The starting design is a nanobody, a small single-domain antibody fragment, posed against UPF0125 protein KDG44_14005 from Pseudomonadota. Every structure here is computed rather than measured, and each predicted change in binding reflects how a structure prediction model rates that variant's interface with the target. Residues are numbered sequentially along each chain, not by an antibody scheme.

Target sequence: MRIQVELAWSPRAGEVQLLTLTLPQGATIADAIAKAVARGVWDSPPELAPAVWGRARDASHPLRDGDRLELLRPLAADPMEARRRRHRGARQAKK
Starting nanobody sequence: EVQLVESGGGVVQPGGSLRLSCVASRIPIGSNFMAWYRQTPGNQRDWLATIGSDGETGYADSVKGRFTVSRDNAKNTVYLQMNSLRPEDTALYYCRDFNRGYWGQGTLVTVSS

Folding the sequences together gives this model.
């Protein structure tokens, strides 16, 4: 049984690149990245942080049919995003 | 604690061959996405080769046809066979586990007469 996963990444602000991957059932994020590397999608494996439906996951996380896998810039390389996440948490606590 | 330990580096003449090994402790790597990189002083690590859980491989253009990545799951080991070595291949060689984000400490390869 095979699954389809949409791989998304942003090479620059305001741009999203998409690739649909067909993987075996039980495939992980690492398997998806390995497939894309083997197909020559990038010149080298990207140094990006994986997320599934917007939640950060490690590369061992299993994928399901129809998942959207996002490769995001690492949080340490985006200090404004780290600030926004802490700020949103503080507002929720005031509720 | 998890460790990746590279070995097999050394000094070799141009045109020679070496086989590097990367042995993992405390985690099985037989189904992991594994890679080899190298680094020269003052430069970033350059990707060389990957091997996926299904055995599918990828190579950087600079080493394609000369280097071969492989895996022996019984030994929990990934290999890099390096043939037709050139002085430009002189570097510190690293093994990487993408699934967990671990790096080895590196093994030095020197290609000179």
């Amino acid at each position: 049984m095979r699954i389809q996963v949409e791989l998304a990444w942003s090479p620059r602000a305001g741009e999203v690149q998409l690739l649909t991957l067909t993987l075996p059932q039980g495939a992980t994020i690492a398997d998806a990245i390995a497939k894309a590397v083997a197909r020559g999608v990038w010149d080298s494996p990207p140094e990006l942080a994986p997320a599934v439906w917007g939640r950060a996951r490690d590369a061992s996380h299993p994928l399901r049919d129809g998942d959207r896998l996002e490769l995001l810039r690492p949080l340490a390389a985006d200090p404004m995003e780290a600030r926004r996440r802490r700020h949103r948490g503080a507002r929720q606590a005031k509720k | 604690e998890v460790q990746l330990v590279e070995s097999g580096g050394g000094v070799v003449q141009p045109g020679g061959s070496l086989r590097l090994s990367c042995v993992a402790s405390r985690i099985p790597i037989g189904s992991n996405f594994m890679a080899w990189y190298r680094q020269t002083p003052g430069n970033q690590r350059d990707w060389l080769a990957t091997i996926g859980s299904d055995g599918e491989t990828g190579y950087a253009d600079s080493v394609k046809g000369r280097f071969t990545v492989s895996r022996d799951n019984a030994k929990n080991t990934v290999y890099l066979q390096m043939n037709s070595l050139r002085p430009e291949d002189t570097a510190l060689y690293y093994c990487r586990d993408f699934n967990r984000g671990y790096w080895g400490q590196g093994t030095l390869v020197t290609v000179s007469s």

The binder sits on a target helix running through A30, I33, A34, K35, V37 and A38, and on the loop just after it, around D43 to E47. In the first complementarity-determining region (CDR1), binder F33 rests on target A30, I33 and A34. Framework residue W47 covers target V37, D43, S44 and P45. In CDR2, T50 touches V37, S53 hydrogen-bonds to D31, and D54 and E56 each form a salt bridge with K35, with E56 also against A38. In CDR3, R96 pairs with target E47 and F98 lies on P45. The interface thus mixes a greasy center with charged contacts around it. This design is the first current lead, and each substitution below is judged against whichever design leads at the time.

## Mutant 1: F33W

The complex formed by the target and the binder bearing F33W is likely much looser than with the current lead. In the lead, F33 in CDR1 nestles against target A30, I33 and A34. The model finds no trustworthy placement for the variant, so W33's contacts can't be read. One inference is that the larger tryptophan is too bulky for this patch of small and medium side chains. F33 stays.

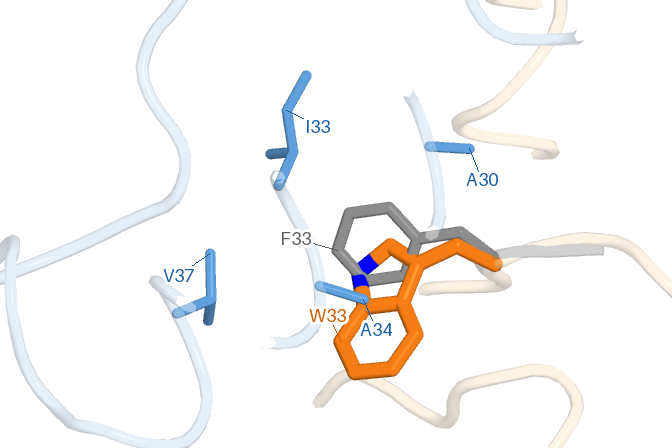
F33W in close-up, with the variant laid onto the earlier design's pose: old side chain gray, new one orange, and target residues A30, I33, A34 and V37 blue. These views use one predicted model apiece and draw its polar contacts as dashes; the discussion ignores those that don't recur across predictions.

## Mutant 2: E56D

Once E56D is made, the binder is predicted to grip the target more loosely than the current lead does. E56 in CDR2 forms a salt bridge with target K35 and lies against A38. Aspartate keeps the negative charge on a shorter side chain, and shorter reach may be what hurts in this background, although the variant's pose is too uncertain to check. The lead keeps E56.

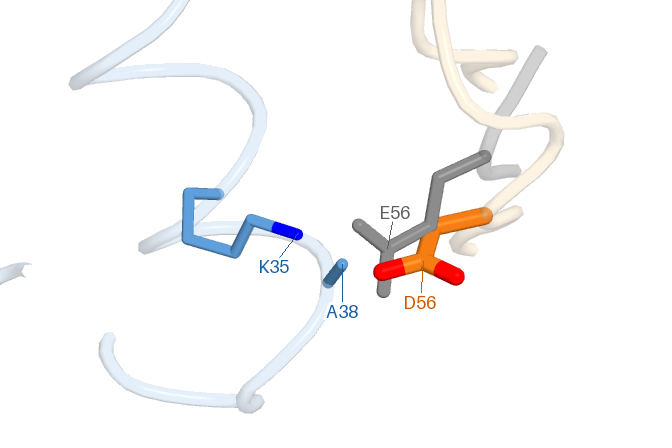
E56D in close-up, with target residues K35 and A38.

## Mutant 3: S53T

Here's the takeaway for S53T: predicted binding deteriorates. S53 in CDR2 hydrogen-bonds to target D31. Threonine keeps the hydroxyl group but adds a methyl, so the extra bulk is a plausible culprit. That remains a guess, because the model doesn't commit to a pose for this variant. S53 is retained.

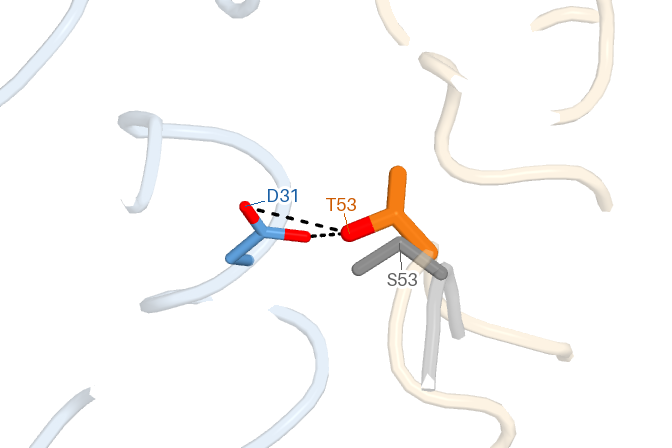
S53T in close-up, with target residue D31.

## Mutant 4: R100L

The complex formed by the target and the binder bearing R100L is likely far looser than with the current lead. R100 in CDR3 makes only glancing contact with target D58 and S60. Still, its positive charge sits near an acidic residue, and uncharged leucine can't offer that attraction, which may explain the predicted loss. Where L100 would settle is unclear from the model. The lead is unchanged.

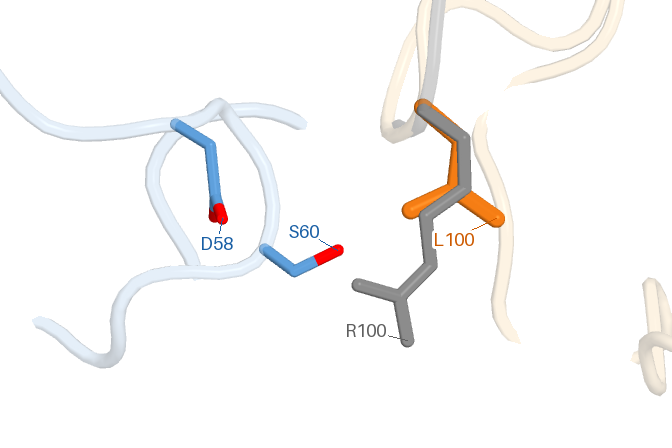
R100L in close-up, with the variant laid onto the earlier design's pose and target residues D58 and S60 drawn.

## Mutant 5: R100T

Once R100T is made, the binder is expected to grip the target more loosely than the current lead does. The starting point is the same R100, lightly touching target D58 and S60. Threonine is polar, unlike leucine, but it also lacks the positive charge. Losing that charge beside D58 is therefore a reason that fits the predictions for L100 and T100 alike, though the new contacts can't be resolved with confidence. R100 remains.

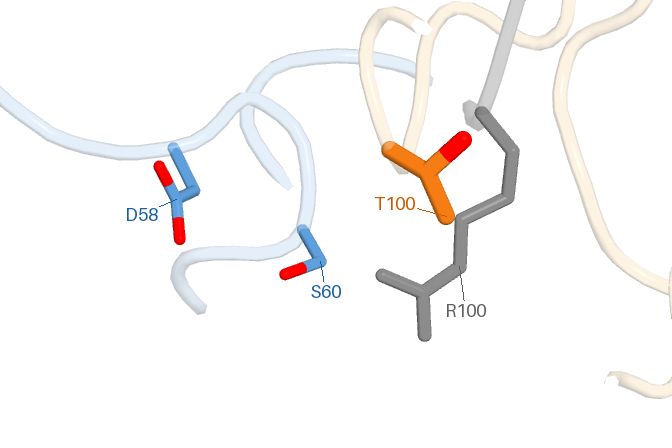
R100T in close-up, with target residues D58 and S60.

## Mutant 6: D54L

Here's the takeaway for D54L: predicted binding improves by a wide margin. In the lead, D54 in CDR2 forms a salt bridge with target K35. L54 gives that up and lies against target P24 and D31 instead. Neighboring E56 also loses its salt bridge with K35 and its packing on A38, so the predicted gain comes despite weaker charge pairing. A likely reason is that greasy leucine suits the nonpolar surface of P24 better than aspartate does. D54L is carried forward, and the current lead now has L54.

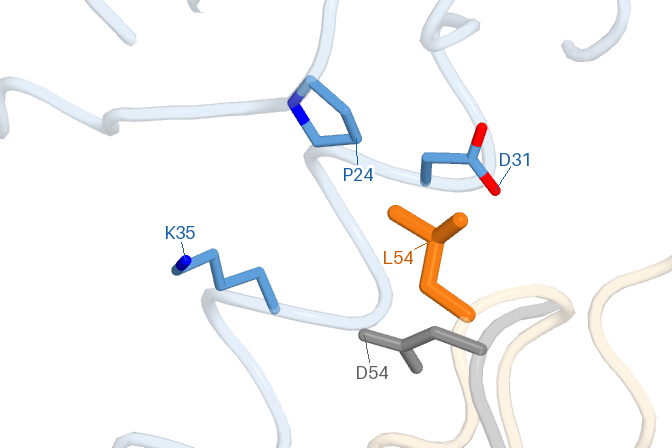
D54L in close-up, with target residues P24, D31 and K35.

## Mutant 7: L54V

The complex formed by the target and the binder bearing L54V is likely much looser than with the current lead. L54 packs against target P24 and D31. Valine is also greasy but shorter, so it may not fill the same space. If so, hydrophobic character alone isn't enough at this position. The variant's own pose is unreliable, and L54 stays.

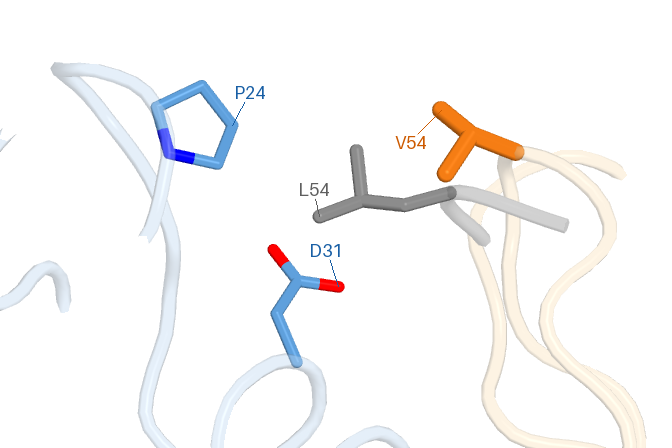
L54V in close-up, with the variant laid onto the earlier design's pose and target residues P24 and D31 drawn.

## Mutant 8: L54K

Once L54K is made, the binder is predicted to grip the target far more loosely than the current lead does. Lysine might seem a reasonable partner for acidic D31 on the target, which L54 already touches. But it puts a charge where leucine offers a greasy surface to P24, and that is the probable cost. No dependable contacts emerge for K54. The lead keeps its leucine.

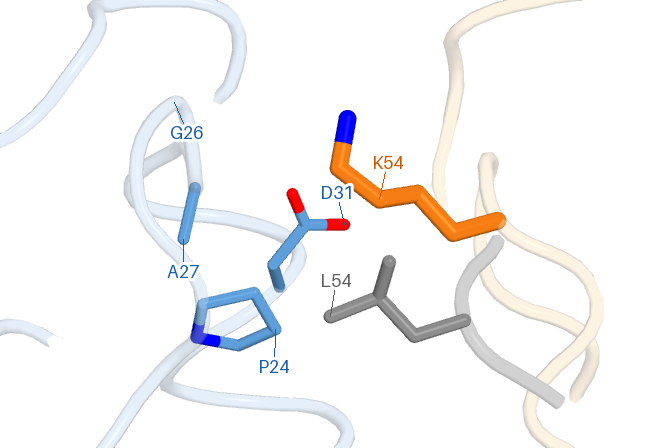
L54K in close-up, with target residues P24, G26, A27 and D31.

## Mutant 9: F98Y

Here's the takeaway for F98Y: predicted binding holds steady. F98 in CDR3 packs on target I33 in the current lead. Y98 keeps that contact, adds packing on P45, and hydrogen-bonds through its side chain to the backbone of target P46. The extra contacts bring no clear predicted gain, and the model doesn't show why. Tyrosine does preserve the aromatic ring, which may be why nothing is lost. F98 is kept.

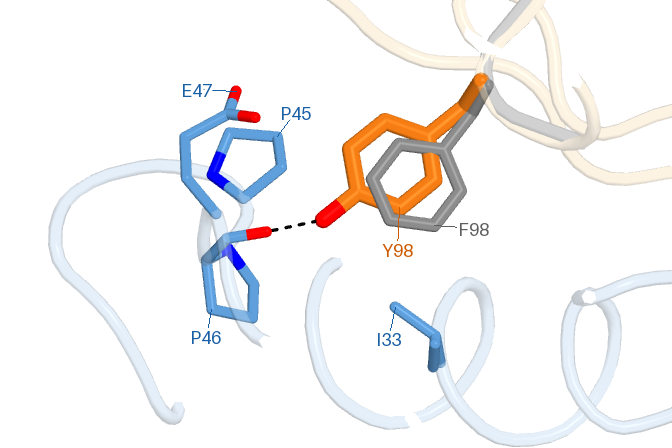
F98Y in close-up, with the old binder laid onto the new pose and target residues I33, P45, P46 and E47 drawn.

## Mutant 10: R96I

The complex formed by the target and the binder bearing R96I is likely looser than with the current lead. R96 in CDR3 forms a salt bridge with target E47. Isoleucine has no charge to offer that glutamate, and I96 finds no lasting contact on the target in its place. Losing the charge pair is the simplest explanation. R96 stays.

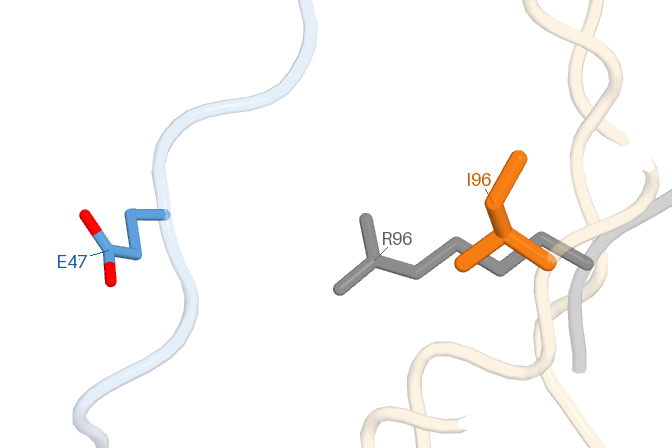
R96I in close-up, with target residue E47.

## Mutant 11: G58D

Once G58D is made, the binder is expected to grip the target much more loosely than the current lead does. G58, at the far end of CDR2, only grazes target A38. Aspartate brings both bulk and a negative charge to a spot beside a small, nonpolar alanine, and either could be unwelcome. The model can't place D58 convincingly, so the two causes can't be separated. G58 remains in the lead.

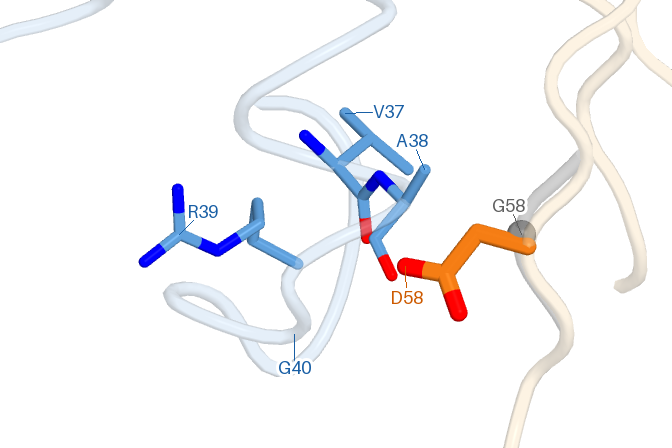
G58D in close-up, with the variant laid onto the earlier design's pose and target residues V37, A38, R39 and G40 drawn.

## Mutant 12: E56D

Here's the takeaway for E56D, now made alongside L54: predicted binding improves. In the current lead, E56 only brushes target D31, A34, K35 and A38. D56 packs on K35 and forms a salt bridge with it, restoring a charge pair that went missing when L54 came in. The same substitution is predicted to hurt when D54 is present, so its value seems to depend on its neighbor. E56D is carried forward, and the lead now has L54 and D56.

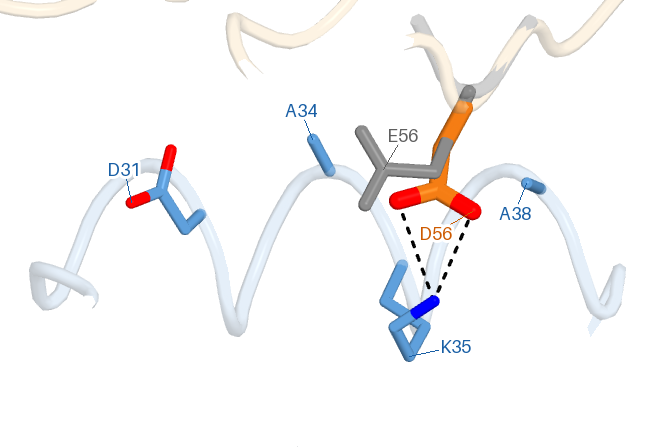
E56D in close-up, with target residues D31, A34, K35 and A38.

## Mutant 13: F98R

The complex formed by the target and the binder bearing F98R is likely far looser than with the current lead. F98 packs on target P45. Arginine replaces a greasy aromatic ring with a long, charged chain, which probably suits proline's nonpolar surface less well. That fits the steady prediction for tyrosine, which keeps the ring. R98 itself has no reliable modelled position, and F98 stays.

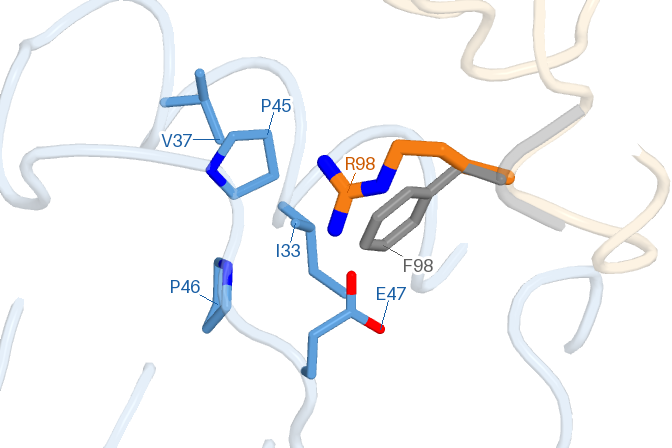
F98R in close-up, with the variant laid onto the earlier design's pose and target residues I33, V37, P45, P46 and E47 drawn.

## Mutant 14: D56T

Once D56T is made, the binder is predicted to grip the target much more loosely than the current lead does. D56 packs on target K35 and pairs with its charge. Threonine is similar in size but neutral, so it can't form a salt bridge, and that loss is the likeliest reason. The model offers no firm picture of T56. D56 is retained.

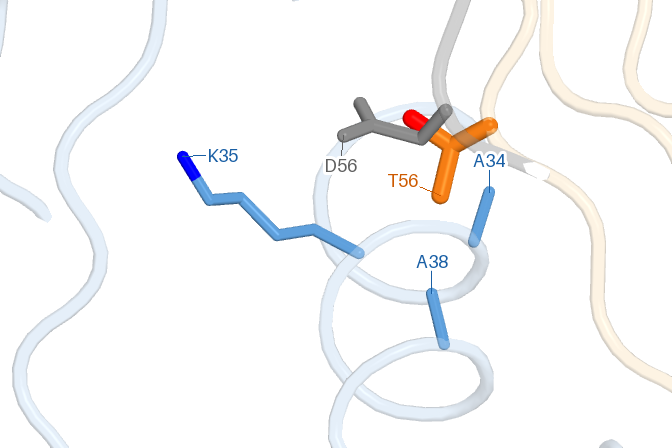
D56T in close-up, with target residues A34, K35 and A38.

## Mutant 15: S53G

Here's the takeaway for S53G: predicted binding improves. S53 hydrogen-bonds to target D31, while G53 has no side chain and merely skims that residue. The contacts alone don't explain a gain that comes with a lost hydrogen bond. Small size may matter more here, which would also fit the poorer prediction for bulkier threonine. S53G is carried forward, so the lead now has G53, L54 and D56.

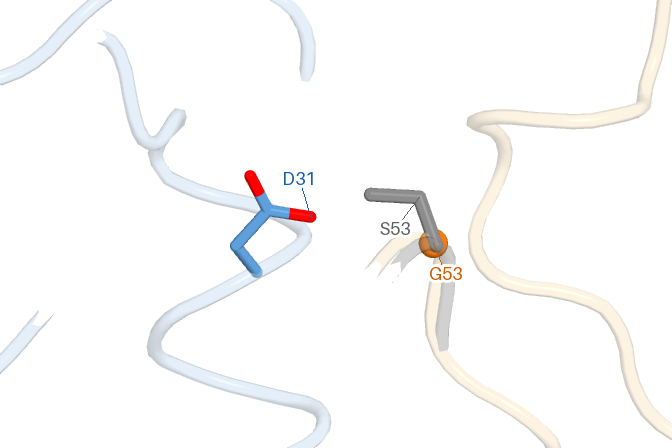
S53G in close-up, with target residue D31.

## Mutant 16: L54D

The complex formed by the target and the binder bearing L54D is likely far looser than with the current lead. This returns position 54 to its original aspartate, now between G53 and G55 and near D56. The packing of L54 on target P24 and D31 is what's at stake. Aspartate is charged and would sit near acidic D31, a probable source of repulsion. Its pose is too uncertain to confirm this, and L54 stays.

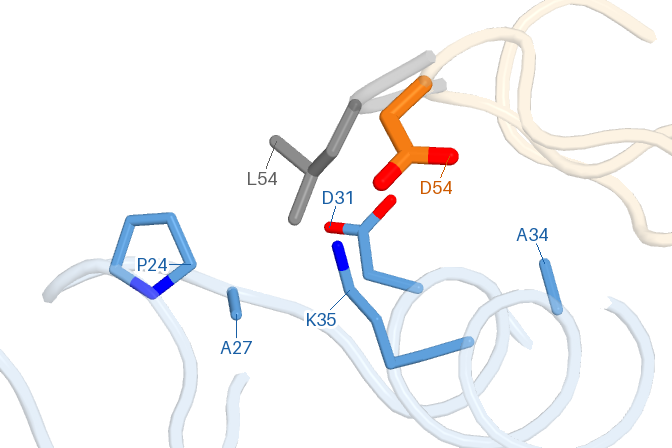
L54D in close-up, with target residues P24, A27, D31, A34 and K35.

## Mutant 17: L54P

Once L54P is made, the binder is expected to grip the target much more loosely than the current lead does. Proline is nonpolar, like leucine, but its ring is compact and stiffens the backbone. It may therefore neither reach target P24 and D31 as L54 does nor let the loop keep its shape. The modelled placement is not dependable enough to tell. The lead is unchanged.

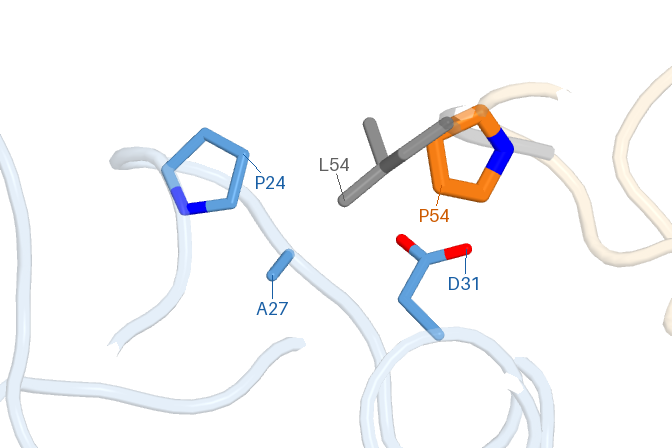
L54P in close-up, with target residues P24, A27 and D31.

## Mutant 18: T50I

Here's the takeaway for T50I: predicted binding deteriorates. T50 in CDR2 packs on target V37. I50 keeps that contact and adds A34, while binder F33 gains packing on A30. On paper this is a greasier, fuller interface, so the contacts don't explain the predicted loss. T50 is kept.

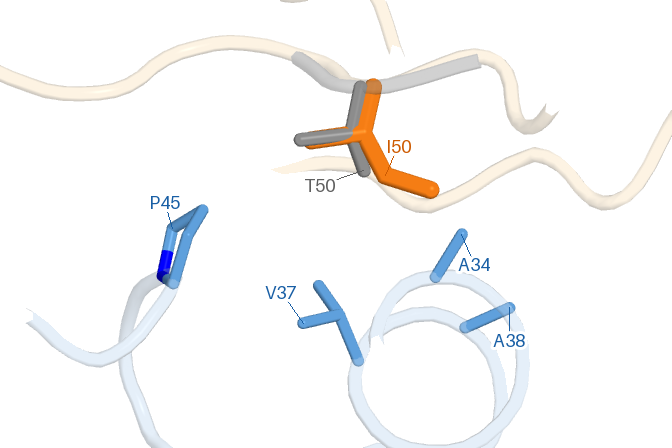
T50I in close-up, with target residues A34, V37, A38 and P45.

## The final design and what this target wants

The overall best is the lead carrying D54L, E56D and S53G, predicted to bind far more tightly than the starting design.

Final nanobody sequence: EVQLVESGGGVVQPGGSLRLSCVASRIPIGSNFMAWYRQTPGNQRDWLATIGGLGDTGYADSVKGRFTVSRDNAKNTVYLQMNSLRPEDTALYYCRDFNRGYWGQGTLVTVSS

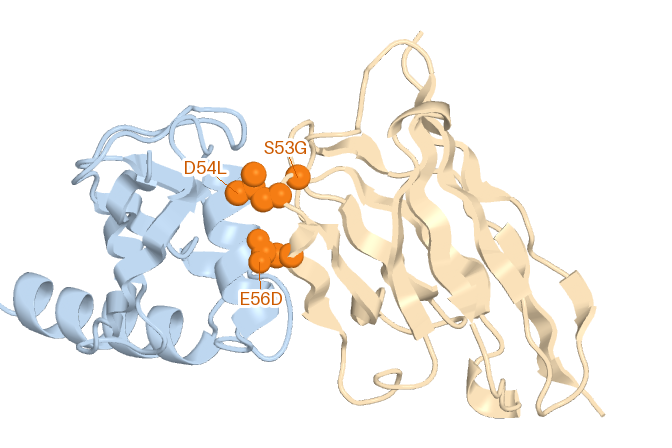
The whole final complex, with the target pale blue, the binder pale orange, and the side chains that differ from the start shown as orange spheres.

In the final model, binder F33 packs on target I33 and A34, W47 covers V37, D43, S44 and P45, and T50 touches V37. L54 lies on P24 and D31, D56 pairs with K35, R96 pairs with E47, F98 rests on P45, and N99 hydrogen-bonds to S60.

The predictions favor a greasy side chain of the right shape at position 54. Leucine does well against P24 and D31, while valine, lysine, aspartate and proline are all predicted to be much worse. Position 98 favors an aromatic ring near P45: phenylalanine and tyrosine look equivalent, and arginine does not. At position 33, phenylalanine is favored over the larger tryptophan.

Charge matters around the edges. The predictions favor an acid at position 56 to meet K35, with aspartate preferred once L54 is present and glutamate preferred before that. They also favor arginine at position 96 to meet E47, and at position 100 near D58, even though that last contact is slight.

Small residues are favored at positions 53 and 58. Glycine at 53 outdoes serine despite losing a hydrogen bond, so a contact's presence doesn't prove its worth. T50 is also best left alone, for reasons the model leaves open. W47 and N99 are never varied here, so their importance is inferred only from their contacts.

What to avoid, on these predictions, is extra bulk where the fit is close, charge against the greasy patches, and neutral replacements for residues that answer a target charge.